# Fitting a minibinder to a charged, loop-rich surface of CoA pyrophosphatase

A surface that mixes arginines and acidic residues with prolines and hydrophobic side chains poses several chemical problems at once. A partner must complement the charges, cover the nonpolar patches and compensate any polar group that it shields from water. The target here, a CoA pyrophosphatase from Chloroflexota, presents such a surface, built largely from loops, to a minibinder of 66 residues. All structures and binding outcomes below are computed, and none has been measured.

Target sequence: MDDAFLEQRLADPAIDGLWLRERLMPRWQDGSASRPIEPPPDAPPPRVGAVLLLLYPHNDALYLPLTVRTAALRTHSGEISLPGGRYDEADGDLSRTALREAWEELGIPPAKVTLWTQLTPVWIPVSNFQITPYVGWADHRPAFASSAAEVAELIEVPLDLLRQPETIRSEIRELRGNHMYIPFFAVGEHKVWGATALVLAEVVGKLEAPGP

Starting binder: MRKSREFEFYFEDLDATFTFRAVAWYRNGVIRFYMYPLSDTEEAEHLDEFDERLLEAAFDVAEEIL

Predicted structure:
């Protein structure tokens, strides 16, 4: 896939990827969303942060890196996420947050990243955190240097894998006789769900949408 | 009609208590709900949205207020 074509698809505001994001939203058995996509008016202002979805060539294909987070909380089983984190005032804007965090976590130098576009923010209710995703490009596979304090494992994901319809599966979670359907991208033995899945879904949705 | 109430939840693994607001309503005769924290802590950023203990606690609150 030509990087100029890829940039055109992903950066074009007329190309809608949110249709696939809706498919990756958790739902109750009646099809209703399990939670709102934006903070309710009476919620405290969310903390804000950013993530980087970095696309790069590798093995004649396009890849993006995901991380298995080091389990800092014993109730967590190693969250799979894009590199990113909380906004710091020294960043000045969220695009700088995305680049700083990718550098700190995976050793990706900001100078090697061309930012193409911003995707739709994602609100995470359980943490009251809003992430702004940025899509970036690197001409070569990064020389990754993972921070053991923050990253337990680096996962390099083929973009074409995420484009396969059979990669999207669902898990059923029961609560008092109610079923919640939790969609995810199946990446090897990993299940990518939640906010990370919503970000990936917008990218894939823009690539699969009817286009110019 | 949507109703809401604050509740506290203790995470034994963290030895920490978080304050959440649960929001609940009926849809087609079935309880629906979600929650969000009122506490501003870094630990909340790593909470699992699908943690069964937290979901059960929020459901108990939903039943009480509806």
């Amino acid at each position: 896939m030509d990087d100029a074509f890829l940039e055109q698809r992903l950066a074009d505001p007329a190309i809608d990827g949110l249709w696939l994001r809706e498919r990756l939203m958790p739902r109750w058995q009646d099809g209703s969303a399990s939670r709102p996509i934006e903070p309710p008016p009476d919620a405290p202002p969310p903390r804000v942060g950013a993530v980087l979805l970095l696309l790069y060539p590798h093995n004649d294909a396009l890849y993006l890196p995901l991380t298995v987070r080091t389990a800092a909380l014993r109730t967590h089983s190693g969250e799979i996420s894009l590199p990113g984190g909380r906004y710091d005032e020294a960043d000045g804007d969220l695009s700088r947050t995305a680049l700083r965090e990718a550098w700190e976590e995976l050793g990706i130098p900001p100078a090697k990243v061309t930012l193409w576009t911003q995707l739709t923010p994602v609100w995470i209710p359980v943490s009251n955190f809003q992430i702004t995703p940025y899509v970036g490009w690197a001409d070569h596979r990064p020389a990754f240097a993972s921070s053991a304090a923050e990253v337990a494992e680096l996962i390099e994901v083929p973009l074409d894998l995420l484009r396969q319809p059979e990669t999207i599966r669902s898990e059923i979670r029961e609560l008092r006789g109610n079923h919640m359907y939790i969609p995810f991208f199946a990446v090897g033995e990993h299940k990518v769900w939640g906010a990370t899945a919503l970000v990936l879904a917008e990218v894939v949705g823009k690539l699969e949408a009817p286009g110019p | 009609m949507r109703k809401s109430r604050e509740f506290e939840f203790y995470f034994e693994d963290l030895d920490a208590t978080f304050t959440f607001r649960a929001v609940a309503w009926y849809r087609n005769g079935v309880i629906r709900f979600y929650m969000y924290p009122l506490s501003d802590t870094e630990e909340a950023e790593h909470l699992d949205e699908f943690d069964e203990r937290l979901l059960e606690a929020a459901f108990d609150v939903a039943e009480e207020i509806l």

Each trial alters the working design, meaning the best binder so far. Changes are always made in the binder.

## Trial 1: R27K/Y36H

Binder Arg27, on the second strand, forms a salt bridge with target Asp30 and touches Ser32. Binder Tyr36, on the third strand, lies against target Pro40, Ala43, Pro44 and Trp123 and hydrogen-bonds to Asp42. For R27K/Y36H, we would expect binding on par with the starting design, which remains the working design.

Lysine keeps the Ser32 contact without the salt bridge, and the smaller histidine ring retains only Ala43. Binder Arg21 also loses its salt bridge to target Asp42. New contacts elsewhere, including target Ala71 and Ser77, may offset these losses.

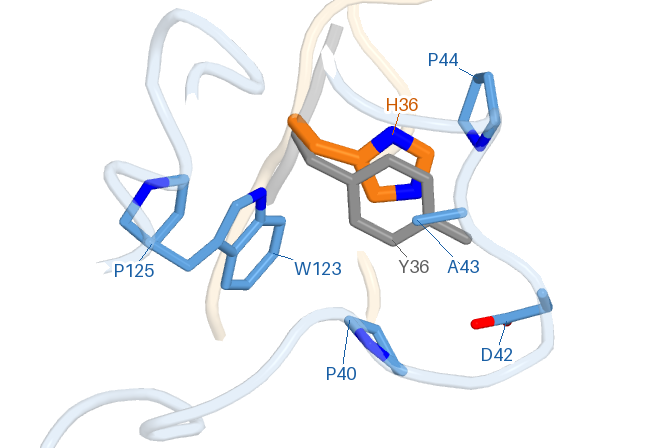
Y36H beside target Pro40, Asp42, Ala43 and Trp123, with the old side chain gray, the new one orange and target residues blue. Each close-up shows one of several predicted models, with close polar atoms joined by dashes; the discussion ignores those that don't recur across predictions.

## Trial 2: Y36F

Y36F removes the hydroxyl from binder Tyr36, the hydrogen-bond partner of target Asp42. In the prediction, this seems not to matter for binding, and tyrosine stays.

Phenylalanine covers the same nonpolar residues and still touches Asp42. The hydrogen bond probably adds little, as is common when water can satisfy the same groups.

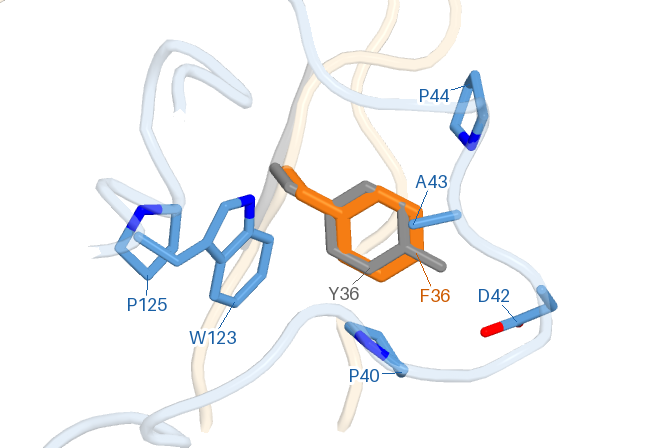
Y36F with target Pro40, Asp42, Ala43, Pro44 and Trp123.

## Trial 3: F20W/L38H

Binder Phe20, on the second strand, grazes target Val126, while the binder's loop residue Leu38 rests on target Pro44. As modelled, the F20W/L38H variant may well bind less tightly than the working design, and it is set aside.

Tryptophan meets Val126 more fully, and histidine still touches Pro44. Binder Glu52 gains a salt bridge to target Arg173, but binder Arg21 loses both its salt bridge and its hydrogen bond to target Asp42. The cost could lie in that combined loss, the bulky indole or a polar ring against proline; the paired changes leave this open.

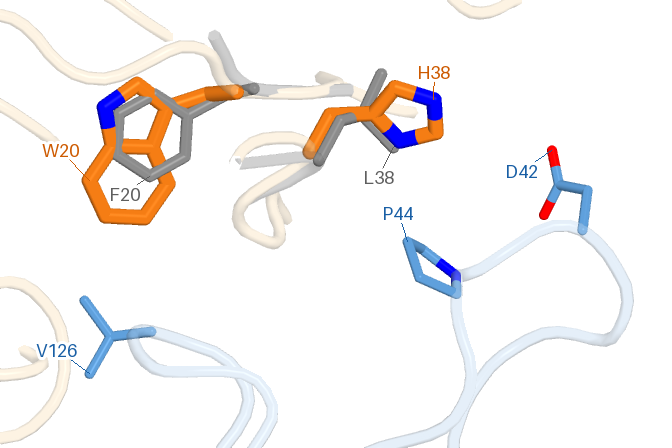
F20W and L38H with target Asp42, Pro44 and Val126.

## Trial 4: F11V

Binder Phe11, on the first strand, has no lasting contact with the target, and F11V replaces its ring with a small branched side chain. The predicted effect on binding is an improvement, and the variant becomes the working design.

Valine only brushes target Leu73, which hardly explains the gain. It favors strand conformations, so it may act through the binder's own fold.

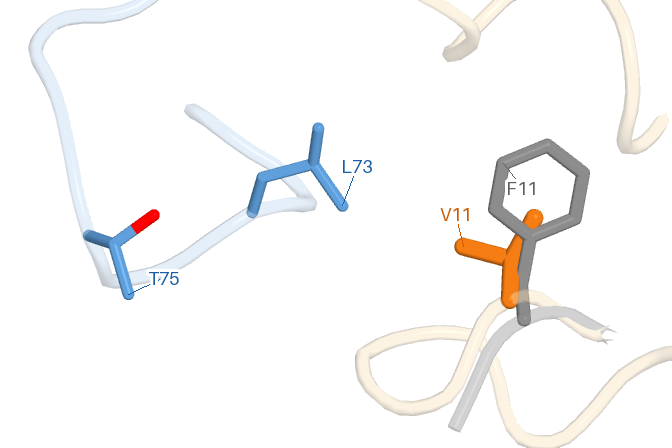
F11V with target Leu73 and Thr75.

## Trial 5: V30L

Binder Val30, on the third strand, makes glancing contact with target Gln29 and Asn178. V30L is predicted to make the binder neither tighter nor looser, and it is not kept.

The longer leucine settles against Gln29. Covering a polar side chain probably brings little hydrophobic reward.

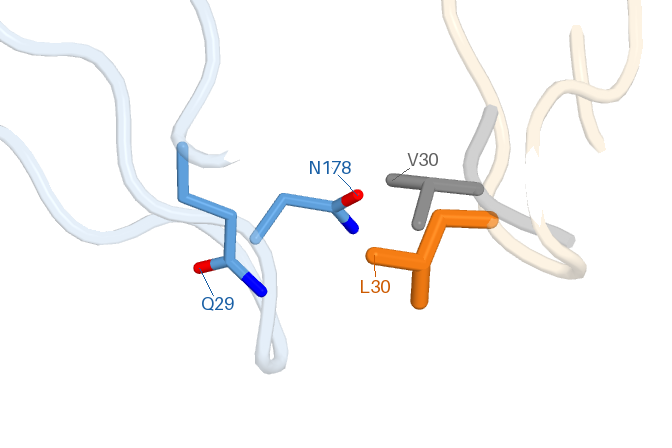
V30L with target Gln29 and Asn178.

## Trial 6: D13E/F59Y

The binder's loop residue Asp13 touches target Leu73. Binder Phe59, on the second helix, lies against target Leu175, Arg176 and Asn178. For D13E/F59Y, we would expect binding much like that of the working design, which stands.

Glutamate touches target Thr75 instead, and tyrosine keeps Leu175 and Arg176, while binder Glu63 loses its salt bridge to Arg176. Both changes preserve the general character of the side chain, which may be why they are tolerated.

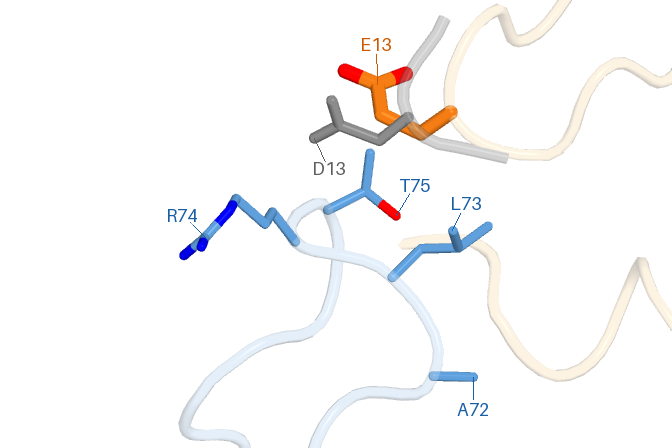
D13E with target Ala72, Leu73, Arg74 and Thr75.

## Trial 7: R32L/F50L

Binder Arg32, on the third strand, rests on target Trp28, pairs with Asp30 and hydrogen-bonds to Ser32. The binder's loop residue Phe50 sits among target Pro26, Met180, Ile182 and Trp193, with its backbone hydrogen-bonded to Arg173. R32L/F50L seems to make no real difference to computed binding and is not carried forward.

Leu32 keeps only Trp28, while Leu50 keeps Ile182, Trp193 and the backbone bond. Among other adjustments along the third strand, binder Phe33 gains a backbone hydrogen bond to target Trp28, which may partly compensate.

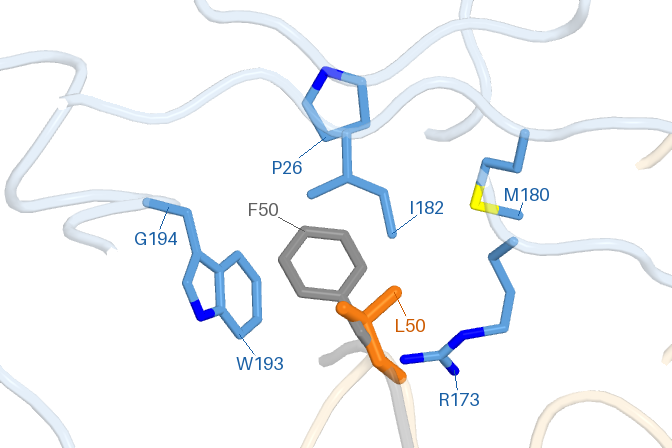
F50L with target Pro26, Arg173, Met180, Ile182 and Trp193.

## Trial 8: L47A/E52R

The binder's loop residue Leu47 covers target Val126, and binder Glu52, on the second helix, just reaches target Arg173. The modelled L47A/E52R variant may well hold the target less tightly than the working design, so it is dropped.

The binder shifts on the target. Ala47 now touches target His76, Arg52 finds no steady partner, and binder Asp48 replaces Glu49 in pairing with target Arg35. Lost hydrophobic cover on Val126 and a positive charge near Arg173 are both plausible causes, but neither is tested alone.

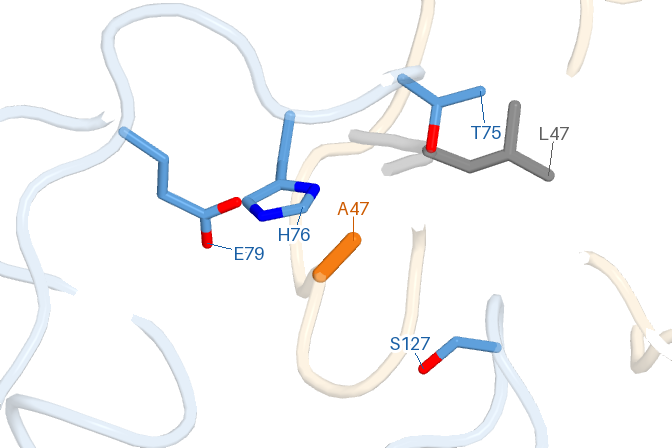
L47A, with the old binder laid onto the new pose, beside target Thr75, His76, Glu79 and Ser127.

## Trial 9: N28D/F50N

The binder's loop residue Asn28 lightly touches target Asp30. N28D/F50N makes it acidic and puts a small amide where binder Phe50 meets the hydrophobic patch around target Trp193. The predicted effect on binding is neutral, and the working design is unchanged.

Asp28 sits near the like charge of Asp30, and Asn50 hydrogen-bonds to target Arg173 but gives up the nonpolar contacts. Binder Thr41 gains a backbone hydrogen bond to target Arg47, though the contacts do not fully explain such tolerance.

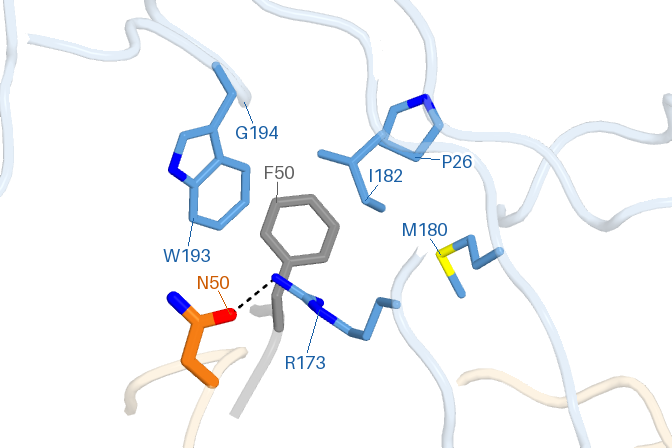
F50N with target Pro26, Arg173, Met180, Ile182 and Trp193.

## Trial 10: M35F

Binder Met35, on the third strand, skims target Pro125 and Val126. By prediction, M35F likely leaves the binder neither tighter nor looser, and methionine is retained.

The ring remains just as marginal to the interface, so its bulk apparently covers little more of the target. A new salt bridge between binder Glu42 and target Arg47 brings no evident benefit.

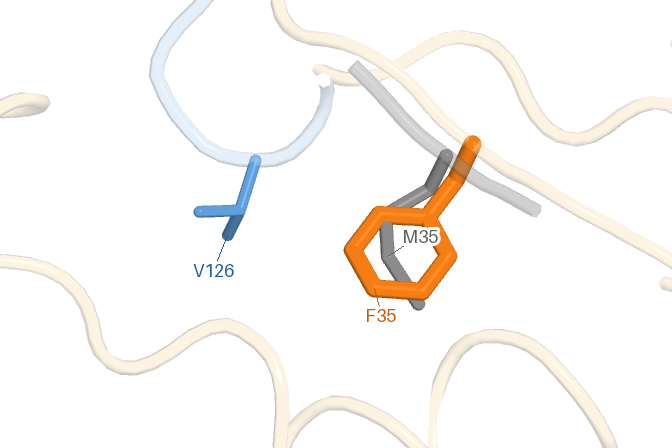
M35F with target Val126.

## Trial 11: T41L/F50M

The binder's loop residue Thr41 has only slight contact with target Arg47, whereas binder Phe50 engages target Pro26, Met180, Ile182, Trp193 and Arg173. For T41L/F50M, expected binding is level with the working design, and neither change is adopted.

Leu41 likewise only grazes Arg47. Met50 keeps Met180, Ile182 and Trp193 but loses Pro26 and the backbone bond to Arg173. Together with the leucine and asparagine variants, this suggests that position 50 does not require an aromatic ring.

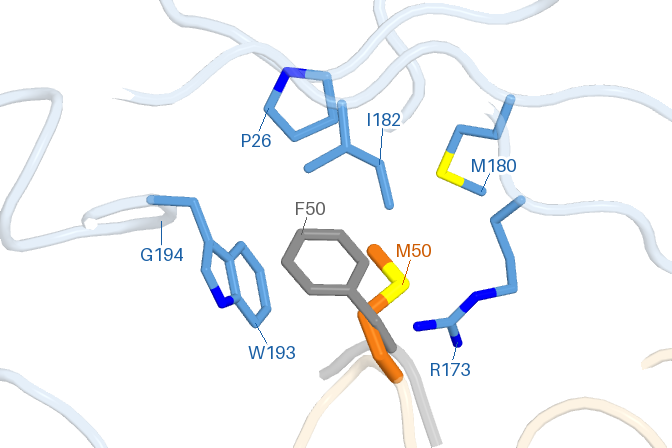
F50M with target Pro26, Arg173, Met180, Ile182 and Trp193.

## Trial 12: A16E/T41N

Binder Ala16, on the second strand, makes no persistent target contact, and binder Thr41 lies at the fringe of target Arg47. A16E/T41N seems to help predicted binding, and both changes join F11V in the working design.

The contacts offer no explanation: Glu16 has no steady partner, and Asn41 scarcely reaches Arg47. Added negative charge might suit this arginine-rich site, or asparagine might suit the loop's shape, but neither change can be credited alone.

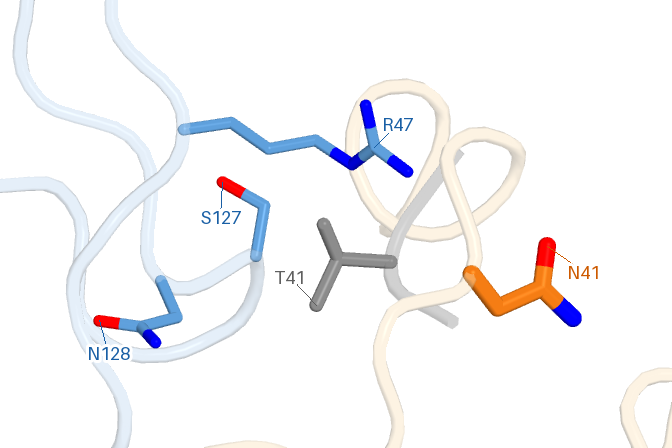
T41N with target Arg47, Ser127 and Asn128.

## Trial 13: R21K

Binder Arg21, on the second strand, forms a salt bridge with target Asp42 and a hydrogen bond to its backbone. As computed, the R21K variant may well bind as tightly as the working design, which keeps its arginine.

Lysine preserves the salt bridge and loses the hydrogen bond, suggesting that the bond is dispensable while the charges remain paired.

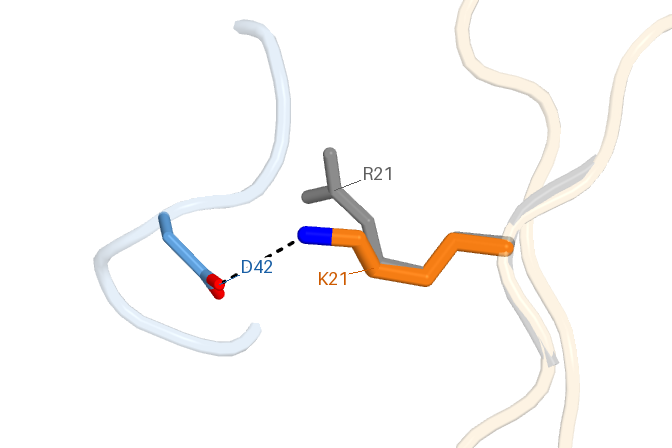
R21K with target Asp42.

## Trial 14: D13E/E42D

Binder Asp13 now forms a salt bridge with target Arg74. Binder Glu42, on the first helix, touches target Arg47 and pairs with Arg86. The computed effect of D13E/E42D on binding is neutral, and the pair is not kept.

Glu13 trades Arg74 for target Leu73. The binder's new Asp42 bridges both Arg47 and Arg86, while binder Glu45 loses its own bridge to Arg86. The ion pairs appear to be redistributed without net gain.

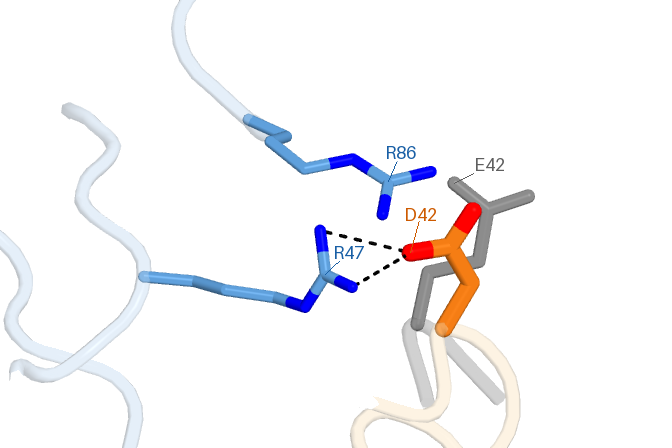
E42D with target Arg47 and Arg86.

## Trial 15: P37L

Binder Pro37, on the third strand, lies against target Val126, Ser127 and Asn128. P37L is predicted to make a tighter binder, and it enters the working design.

Leucine keeps Ser127 and Asn128 and forms a backbone-to-backbone hydrogen bond with target Pro125. Proline has no amide hydrogen to donate, so supplying one is the likely source of the gain. Other new contacts may contribute, joining binder Phe20, Arg27 and Glu52 to target Val126, Ser32 and Arg173, respectively.

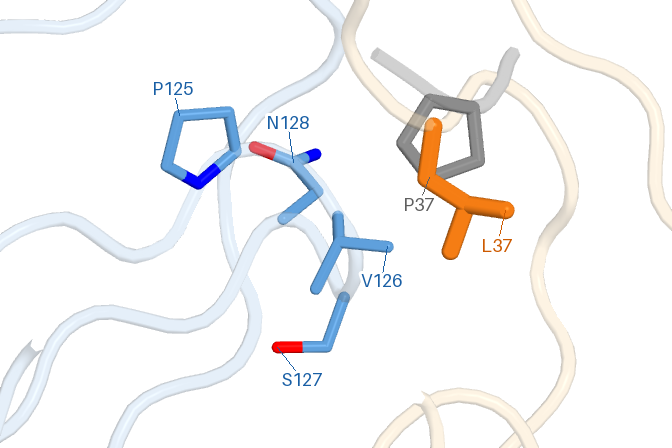
P37L with target Pro125, Val126, Ser127 and Asn128.

## Trial 16: Y36F

With Leu37 as its neighbor, binder Tyr36 touches target Pro40, Ala43, Trp123 and Pro125 and still hydrogen-bonds to Asp42. For Y36F in this setting, we would expect binding on par with the working design, so tyrosine stays.

Phenylalanine touches all the same residues without the hydrogen bond, and binder Arg27 loses its bond to target Ser32. The hydroxyl again appears to be optional.

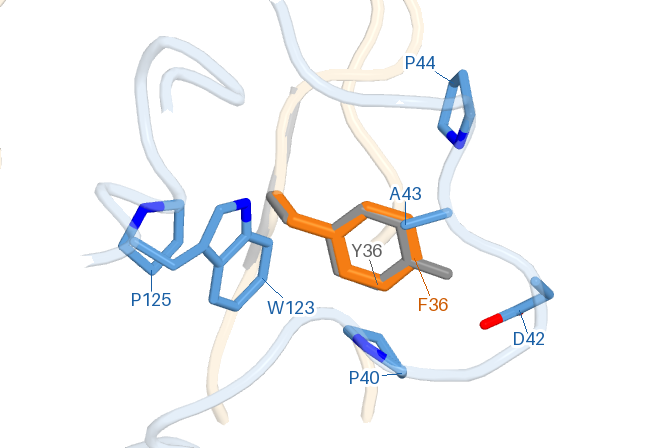
Y36F with target Pro40, Asp42, Ala43, Trp123 and Pro125.

## The resulting design: F11V/A16E/P37L/T41N

The best design overall is the one reached in trial 15. It is predicted to bind far better than the starting binder, and its interface is modelled with confidence.

Final binder: MRKSREFEFYVEDLDETFTFRAVAWYRNGVIRFYMYLLSDNEEAEHLDEFDERLLEAAFDVAEEIL

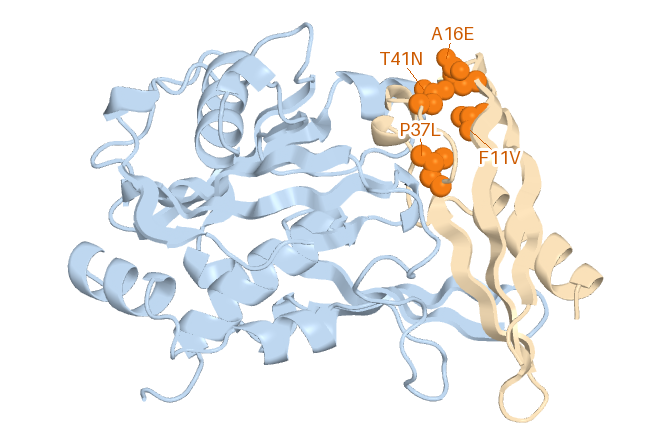
The whole final complex, with the target pale blue, the binder pale orange and the side chains that differ from the start as orange spheres.

## What this target wants from a binder

The predictions favor an interface built around the binder's third strand. Aromatic residues at 33, 34 and 36 cover target Trp28, Leu175, Pro40 and Trp123, with tyrosine or phenylalanine serving equally at 36. Leucine is preferred to proline at 37, probably because its backbone can bond to target Pro125. Away from the main contacts, valine at 11 and the Glu16/Asn41 pair are favored for less certain reasons.

Complementary charges surround this strand in the model. Binder acids at 40, 42, 45, 49, 52, 60 and 63 face target arginines, while basic residues at 21, 27 and 32 face target Asp42 and Asp30. Individual salt bridges often appear expendable. Position 50 also accepts leucine, methionine or asparagine despite its hydrophobic surroundings, although each is tested alongside another change.

The predictions disfavor F20W/L38H and L47A/E52R. Until those pairs are separated, they support keeping the binder's Phe20 and Leu47 against target Val126, its Leu38 against target Pro44, and an acidic side chain at 52 beside target Arg173.